# Mutating an antibody interface with a Duganella DUF1493 protein

An acidic protein surface with hydrophobic side chains scattered through it poses a chemical problem: a binder must cover the nonpolar parts while compensating for the water it strips from nearby carboxylates. The target here, a DUF1493 family protein from an unclassified Duganella, presented such a site across its helices and loops.

Target sequence, possibly one domain of the protein: MKNYIWNELENFVRKEVGVFPAKILKRDTSLEDDLDVTGDDSDIFMEKFFGHFQVNVGDFDIDRYFSGEGGGLLGMLTKAILLKNAGKPNKIPLTLGMLEKAIVLKIWDTKQIESGI

Starting antibody Fv: VH: EVQLQESGPSLVKPSQTLSLTCSVTGDSVSSDNWSWIRKFPGNKLEYMGYIISTGSTGYHPSLKSRISITRDTSKNQYYLQLNSVTTEDTATYYCARNNLDYWGQGTSVTVSS VL: DIVLTQSPATLSVTPGDSVSLSCRASQSVLSLFHWYQQKSHESPRLLIKYASTLESGIPSRFSGSGSGTDFTLSINSVETEDFGMYFCQQSYKFPATFGGGTKLEIK

Folding the sequences together gives this model.
């Protein structure tokens, strides 16, 4: 039963992201860092995710997980300044395991989704 | 068929705590997610918060200091507690299931001295 | 919070008319957008989910369209049981927010 949800999620991710067949997807795989889901693609991915799996959006905040900055020089300079001043990035990786938890819960509850990170 | 029914006082004095009960039949409170919504005079709806199957809660930021949503799975009920009410909390209060597909009939609460 | 603005505030029609109700969001909510009906002395009833998906048990004369910021609820050939309030709701960004409603009333 657990493997059914993971298999459905993996199929969804491969289809929507266009993941090469040889790439192994794990629960700790990050949407932005490992799969390059960024910018407008992150909005579209999350909308399709919530709709496809019928998961209530709950308290989901896209800005908590995705930078929204492209890859331009100003964006890279802004990140470098924030890392220097803050000591580390404030972004929380959104992983496939977190998506799986949201499907099981039927809602995105940030506290529960992020527990055990 | 899923049914929800609100119960509680219809009149509460300012500065007191409003306490409401939602009784659920046709579904288990422990296996689904539940919400409270209120409708002010003038037809303004406000989503207040939720409690999920694990007991975790999420609250509207403007209410976070005064709101508590809890449950009693043995009674198949969940509850709203709103502290320090003012006349601006006068509304019809609804309980509802996840994704707002089933609603209770609503209970009218007036906050007045 | 994302503000949803419904128009018109009131729509007076004769049974059999076809109508459209409008809702505009203050920023894009993609298609994470829903419509509800509330008749007099009743609780809200989900009509349309995700902008255009008809909820089970809702008559096919109801339909929804739009994405981003502009959304429309259409009722083909209004029936007497359709009079009441209609609310839009976004679920894109917490907290969920509702429009101020459109009253559909008999002419």
């Amino acid at each position: 039963m657990k493997n059914y949800i993971w298999n459905e999620l993996e199929n969804f991710v491969r289809k929507e992201v266009g993941v090469f067949p040889a790439k192994i997807l794990k629960r700790d795989t990050s949407l932005e860092d490992d799969l390059d889901v960024t910018g407008d693609d992150s909005d579209i991915f999350m909308e399709k995710f919530f709709g496809h799996f019928q998961v209530n959006v709950g308290d989901f905040d896209i800005d908590r997980y995705f930078s929204g900055e492209g890859g331009g020089l100003l964006g890279m300079l802004t990140k470098a300044i924030l890392l220097k001043n803050a000591g580390k990035p404030n972004k929380i990786p959104l992983t496939l395991g977190m998506l799986e938890k949201a499907i099981v819960l039927k809602i995105w509850d940030t506290k529960q989704i992020e527990s055990g990170i | 068929e899923v049914q929800l029914q609100e119960s509680g006082p219809s009149l509460v004095k300012p500065s007191q705590t409003l306490s409401l009960t939602c009784s659920v039949t046709g579904d288990s409170v422990s296996s689904d997610n539940w919400s409270w919504i209120r409708k002010f005079p003038g037809n303004k709806l406000e989503y207040m918060g939720y409690i999920i199957s694990t007991g975790s809660t999420g609250y509207h930021p403007s209410l976070k200091s005064r709101i508590s949503i809890t449950r009693d799975t043995s009674k198949n009920q969940y509850y709203l507690q709103l502290n320090s009410v003012t006349t601006e909390d006068t509304a019809t209060y609804y309980c509802a299931r996840n994704n707002l597909d089933y609603w209770g009939q609503g209970t009218s609460v007036t906050v007045s001295s | 919070d994302i503000v949803l603005t419904q128009s018109p505030a009131t729509l007076s029609v004769t049974p059999g008319d076809s109508v459209s109700l409008s809702c505009r969001a203050s920023q894009s909510v993609l298609s994470l957008f829903h419509w509800y009906q509330q008749k007099s002395h009743e609780s809200p009833r989900l009509l349309i989910k995700y902008a255009s998906t008809l909820e089970s048990g809702i008559p096919s004369r109801f339909s929804g369209s739009g994405s981003g910021t502009d959304f429309t609820l259409s009722i083909n050939s209004v029936e007497t049981e359709d009079f009441g309030m209609y609310f839009c709701q976004q679920s894109y960004k917490f907290p969920a927010t509702f429009g101020g409603g459109t009253k559909l009333e008999i002419k």

All structures and binding effects described here were computed rather than measured. Residues are numbered sequentially along each chain, not by an antibody scheme. Each step made one mutation in the parent, the best design so far, and only a predicted improvement was carried forward.

## Heavy-chain Y to W at position 50

This CDR-H2 tyrosine lay against target G58, I107 and D109 and hydrogen-bonded to D109. Tryptophan was predicted to be beneficial and entered the parent. It kept the hydrogen bond while contacting G58, D59 and I107, suggesting that the larger indole covered these loops better without sacrificing a donor.

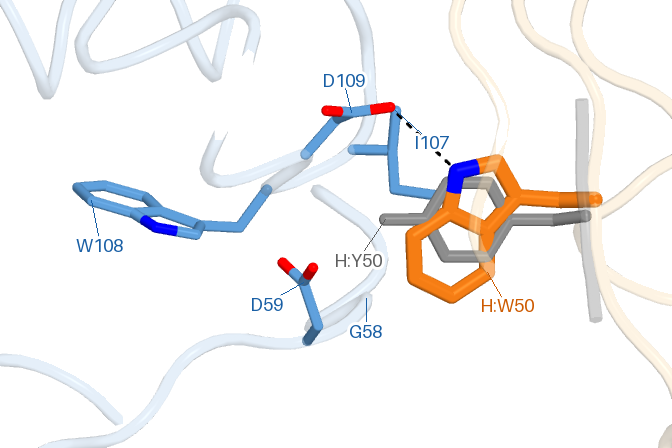
Heavy-chain Y (gray) to W (orange) at position 50, with target G58, D59, I107, W108 and D109 in blue. Here and below, any dashes link polar atoms that lie close in one sampled model; only those that persist from model to model count as bonds in the text.

## Light-chain F to Q at position 94

In CDR-L3, phenylalanine rested on target G58 and D59. With glutamine, computed binding went down. Of the two contacts only D59 remained, and although light-chain Y50 gained contact with target F50, light-chain L32 lost target E47 and light-chain Y92 lost its hydrogen bond to target D43. A flexible amide probably supported the interface less well than a ring.

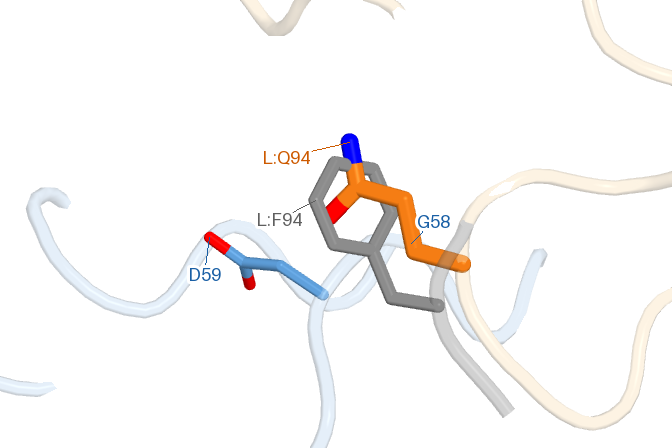
Light-chain F to Q at position 94, with target G58 and D59.

## Light-chain S to N at position 91

The serine only grazed target V57. The modelled interaction got stronger with asparagine, and this variant became the parent. The longer side chain hydrogen-bonded to target N56, apparently outweighing a lost contact between light-chain F94 and target G58.

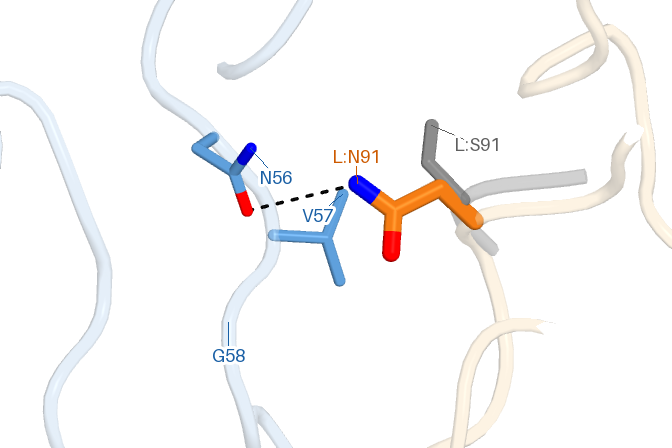
Light-chain S to N at position 91, with target N56, V57 and G58.

## Light-chain S to R at position 31

This CDR-L1 serine hydrogen-bonded to target E47 through both backbone and side chain. Arginine was predicted to be neutral, so serine stayed. Arginine kept the backbone bond and lay against E47 without forming a salt bridge; that packing may have offset the missing hydroxyl bond.

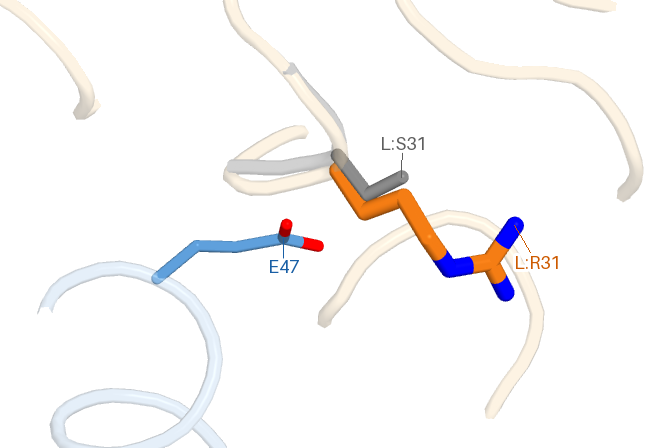
Light-chain S to R at position 31, beside target E47.

## Light-chain S to E at position 31

Glutamate next replaced the same serine, the partner of target E47. This mutation was expected to reduce affinity. The backbone bond survived, but two carboxylates now sat close together and presumably repelled each other. Light-chain L32 also lost contact with target V57.

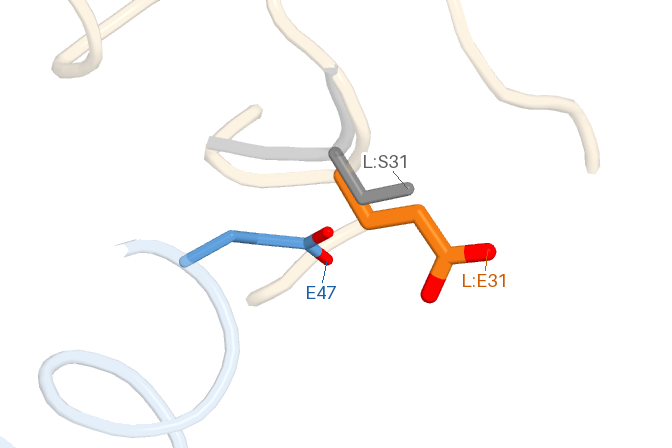
Light-chain S to E at position 31, beside target E47.

## Heavy-chain W to Y at position 50

The parent's tryptophan covered target G58, D59, I107 and D109 and hydrogen-bonded to D109. On reversion to tyrosine, computed binding went down sharply. Tyrosine kept the bond but packed only against I107, pointing to surface coverage as the indole's advantage. Light-chain F94 regained target G58, while light-chain Y92 lost its bond to target D43.

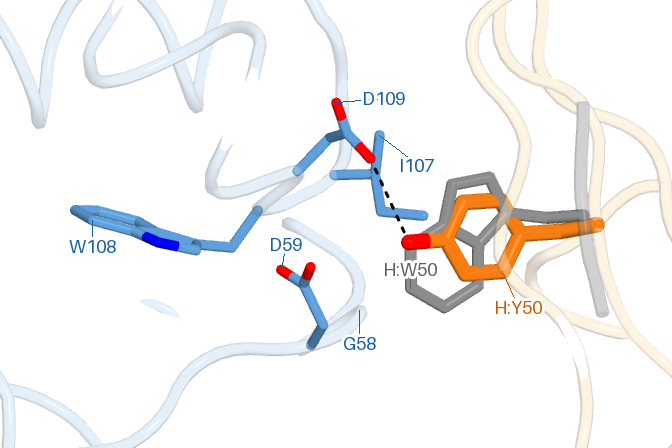
Heavy-chain W to Y at position 50, with target G58, D59, I107 and D109.

## Heavy-chain W to K at position 50

Lysine was then substituted for the tryptophan spanning target G58, D59, I107 and D109. The variant was expected to be a far weaker binder. It could not be placed reliably on the target, so its contacts were unknown, but positive charge seemed no substitute for the ring, even beside aspartates.

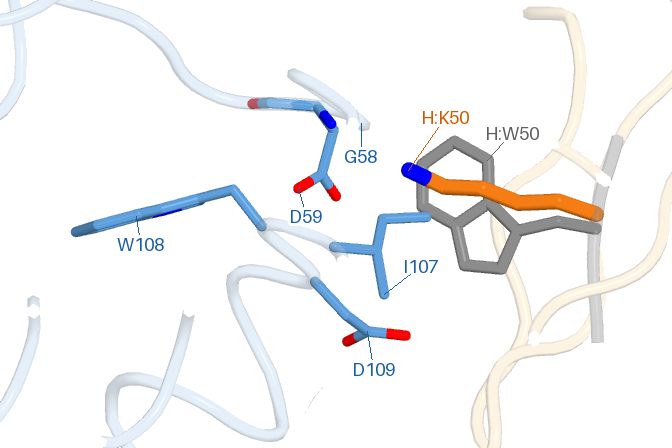
Heavy-chain W to K at position 50, overlaid on the parent's pose, with target G58, D59, I107 and D109.

## Light-chain F to L at position 94

In this parent, the phenylalanine packed against target D59 alone. Leucine was predicted to be deleterious. It scarcely reached G58 or D59, suggesting that hydrophobicity alone was insufficient. Heavy-chain D32 gained a salt bridge to target K106, but the hydrogen bonds from heavy-chain N99 to target N56 and light-chain Y92 to target D43 disappeared.

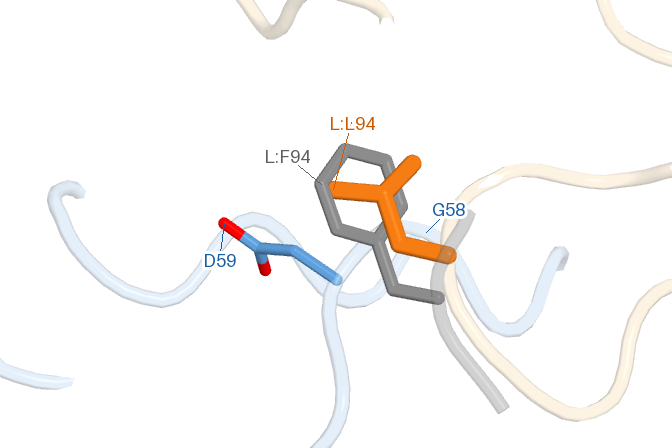
Light-chain F to L at position 94, with target G58 and D59.

## Heavy-chain T to L at position 54

This CDR-H2 threonine both touched and hydrogen-bonded to target Q112. With leucine, the modelled interaction got weaker. Leucine contacted target L105 and Q112, but the extra packing probably did not repay the lost hydrogen bond. Light-chain L32 also parted from target V57.

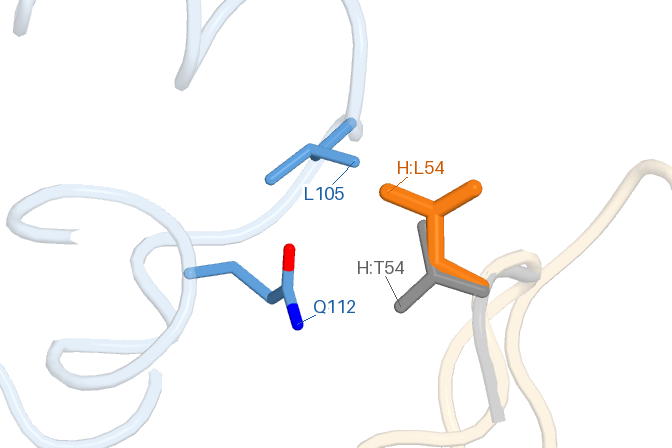
Heavy-chain T to L at position 54, with target L105 and Q112.

## Light-chain S to Q at position 31

Glutamine replaced the serine whose backbone and hydroxyl bonded to target E47. Computed binding went down. Glutamine made neither bond and only brushed E47, and light-chain L32 lost target V57. Since arginine had been tolerated, the lost bonds were a likelier cause than length alone.

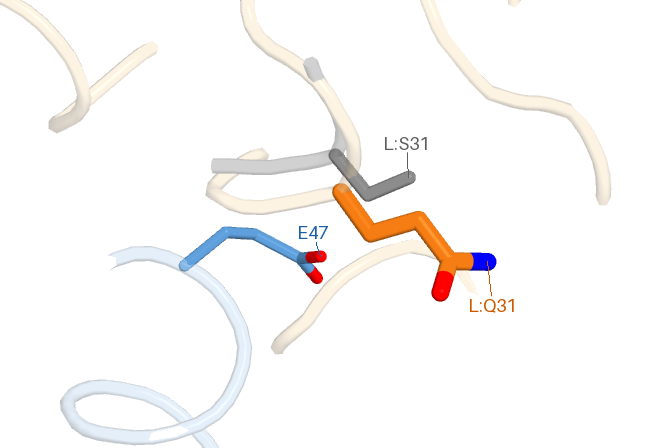
Light-chain S to Q at position 31, beside target E47.

## Heavy-chain S to G at position 56

Here serine hydrogen-bonded to target D109 and lay against Q112. Glycine was expected to reduce affinity. It made only marginal contact with D109, and heavy-chain T54 no longer packed against Q112. Removing the hydroxyl was the likely cost, perhaps compounded by a looser loop.

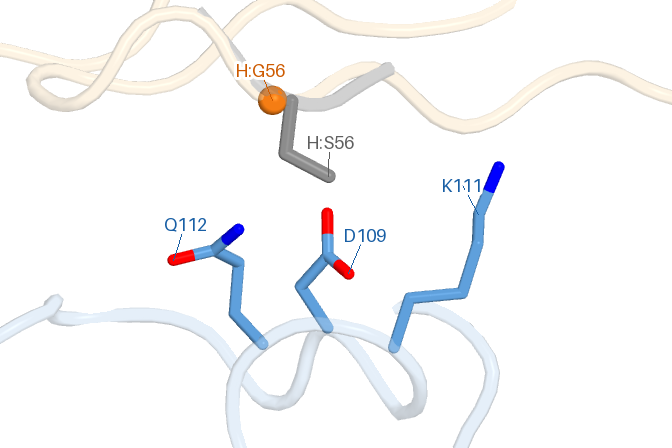
Heavy-chain S to G at position 56, with target D109, K111 and Q112.

## Heavy-chain N to D at position 33

This CDR-H1 asparagine hydrogen-bonded to the backbone of target L105. Aspartate was predicted to be strongly deleterious. It hardly engaged target L105, K106 or I107, plausibly because a carboxylate cannot donate a hydrogen bond to a backbone carbonyl. Heavy-chain D32 gained a salt bridge to K106, but heavy-chain N99 and light-chain Y92 lost their bonds to the target.

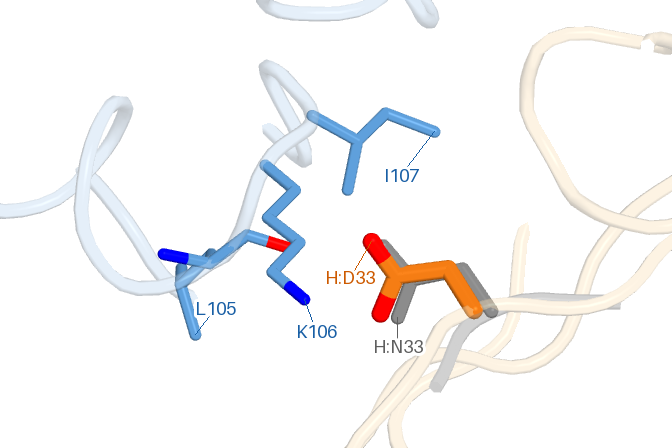
Heavy-chain N to D at position 33, with target L105, K106 and I107.

## Light-chain Y to N at position 92

This CDR-L3 tyrosine hydrogen-bonded to target D43. The asparagine variant was expected to be a weaker binder. Apparently too short to reach D43, asparagine merely skimmed target V57. Heavy-chain S56 and N99 and light-chain L32 also lost contacts with target Q112, N56 and V57, respectively.

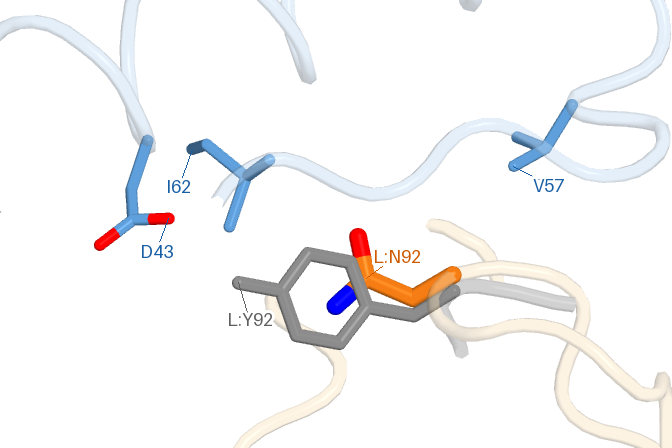
Light-chain Y to N at position 92, with target D43, V57 and I62.

## Light-chain F to W at position 94

Tryptophan replaced the phenylalanine resting on target D59. Computed binding was essentially unchanged, and the parent kept phenylalanine. The indole made the same contact, suggesting that either aromatic face sufficed and extra size added little.

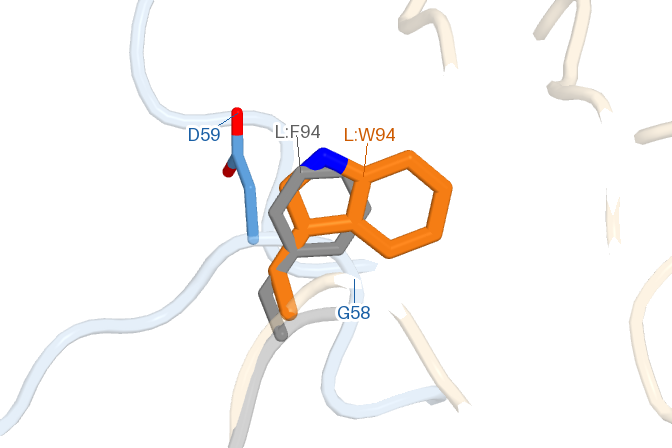
Light-chain F to W at position 94, with target G58 and D59.

## Light-chain Y to S at position 50

This CDR-L2 tyrosine lay over target G51. Serine was predicted to be neutral and was not adopted. It made no consistent target contact, and light-chain L32 lost target F50. The contacts did not explain why these losses were tolerated.

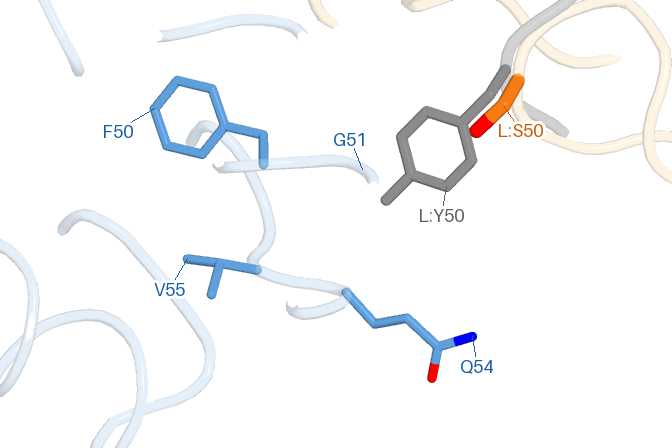
Light-chain Y to S at position 50, with target F50, G51, Q54 and V55.

## Light-chain F to Q at position 94, alongside N91

The phenylalanine on target D59 was again changed to glutamine, now in a parent carrying light-chain N91. The modelled interaction got weaker. Glutamine still touched D59, but heavy-chain N99 and light-chain Y92 lost their bonds to the target, consistent with a ring here steadying other contacts.

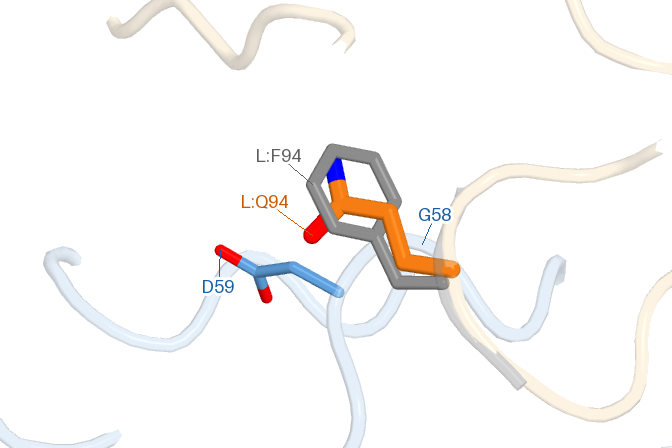
Light-chain F to Q at position 94, with target G58 and D59.

## Light-chain N to A at position 91

The asparagine hydrogen-bonded to target N56. Alanine was predicted to be deleterious. Like the original serine, it only grazed target V57, and light-chain L32 lost its contact with that residue. This supported the amide's hydrogen bond as the source of the earlier gain.

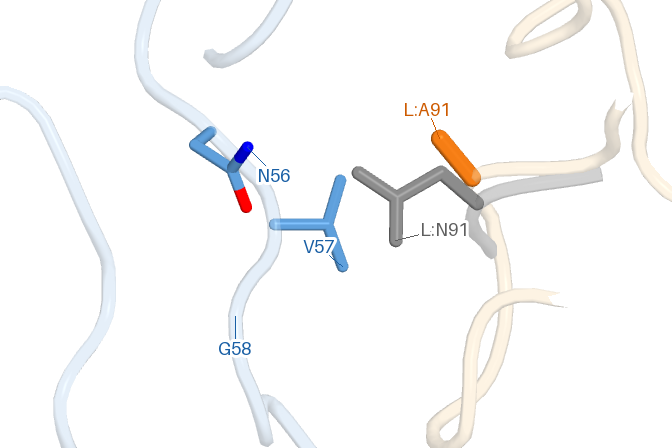
Light-chain N to A at position 91, with target N56, V57 and G58.

## The resulting design and the target's preferences

Best design overall: VH: EVQLQESGPSLVKPSQTLSLTCSVTGDSVSSDNWSWIRKFPGNKLEYMGWIISTGSTGYHPSLKSRISITRDTSKNQYYLQLNSVTTEDTATYYCARNNLDYWGQGTSVTVSS VL: DIVLTQSPATLSVTPGDSVSLSCRASQSVLSLFHWYQQKSHESPRLLIKYASTLESGIPSRFSGSGSGTDFTLSINSVETEDFGMYFCQQNYKFPATFGGGTKLEIK

It combined heavy-chain Y to W at position 50 with light-chain S to N at position 91. It was expected to be a far stronger binder than the starting Fv, although its interface was modelled with only moderate confidence.

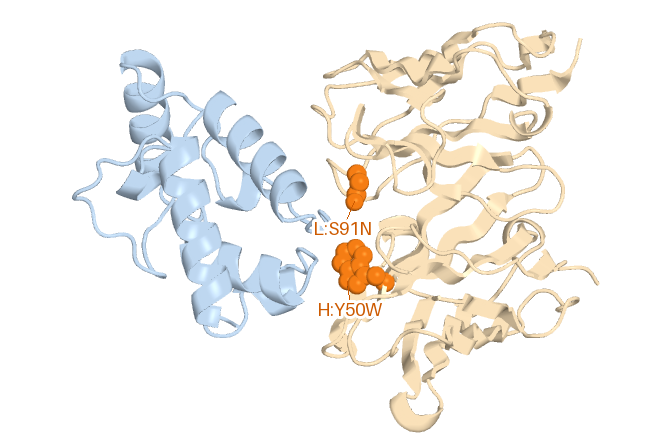
The final complex, with the target pale blue, the binder pale orange and the mutated side chains as orange spheres.

The predictions favored aromatic cover over the target loops: tryptophan at heavy-chain 50, spanning target G58, D59, I107 and D109, and phenylalanine or tryptophan at light-chain 94. Around these they favored neutral hydrogen-bonding side chains. Heavy-chain N33, T54 and S56 paired with the target's L105 backbone, Q112 and D109, and light-chain S31, N91 and Y92 with target E47, N56 and D43. Light-chain 31 also tolerated arginine, and light-chain 50 tolerated serine.

They disfavored carboxylates at heavy-chain 33 or light-chain 31, glutamine at light-chain 31, tyrosine or lysine at heavy-chain 50, and leucine or glutamine at light-chain 94. Shortening the polar side chains at heavy-chain 56 or light-chain 91 and 92, or trading the hydroxyl at heavy-chain 54 for bulk, likewise lowered computed binding.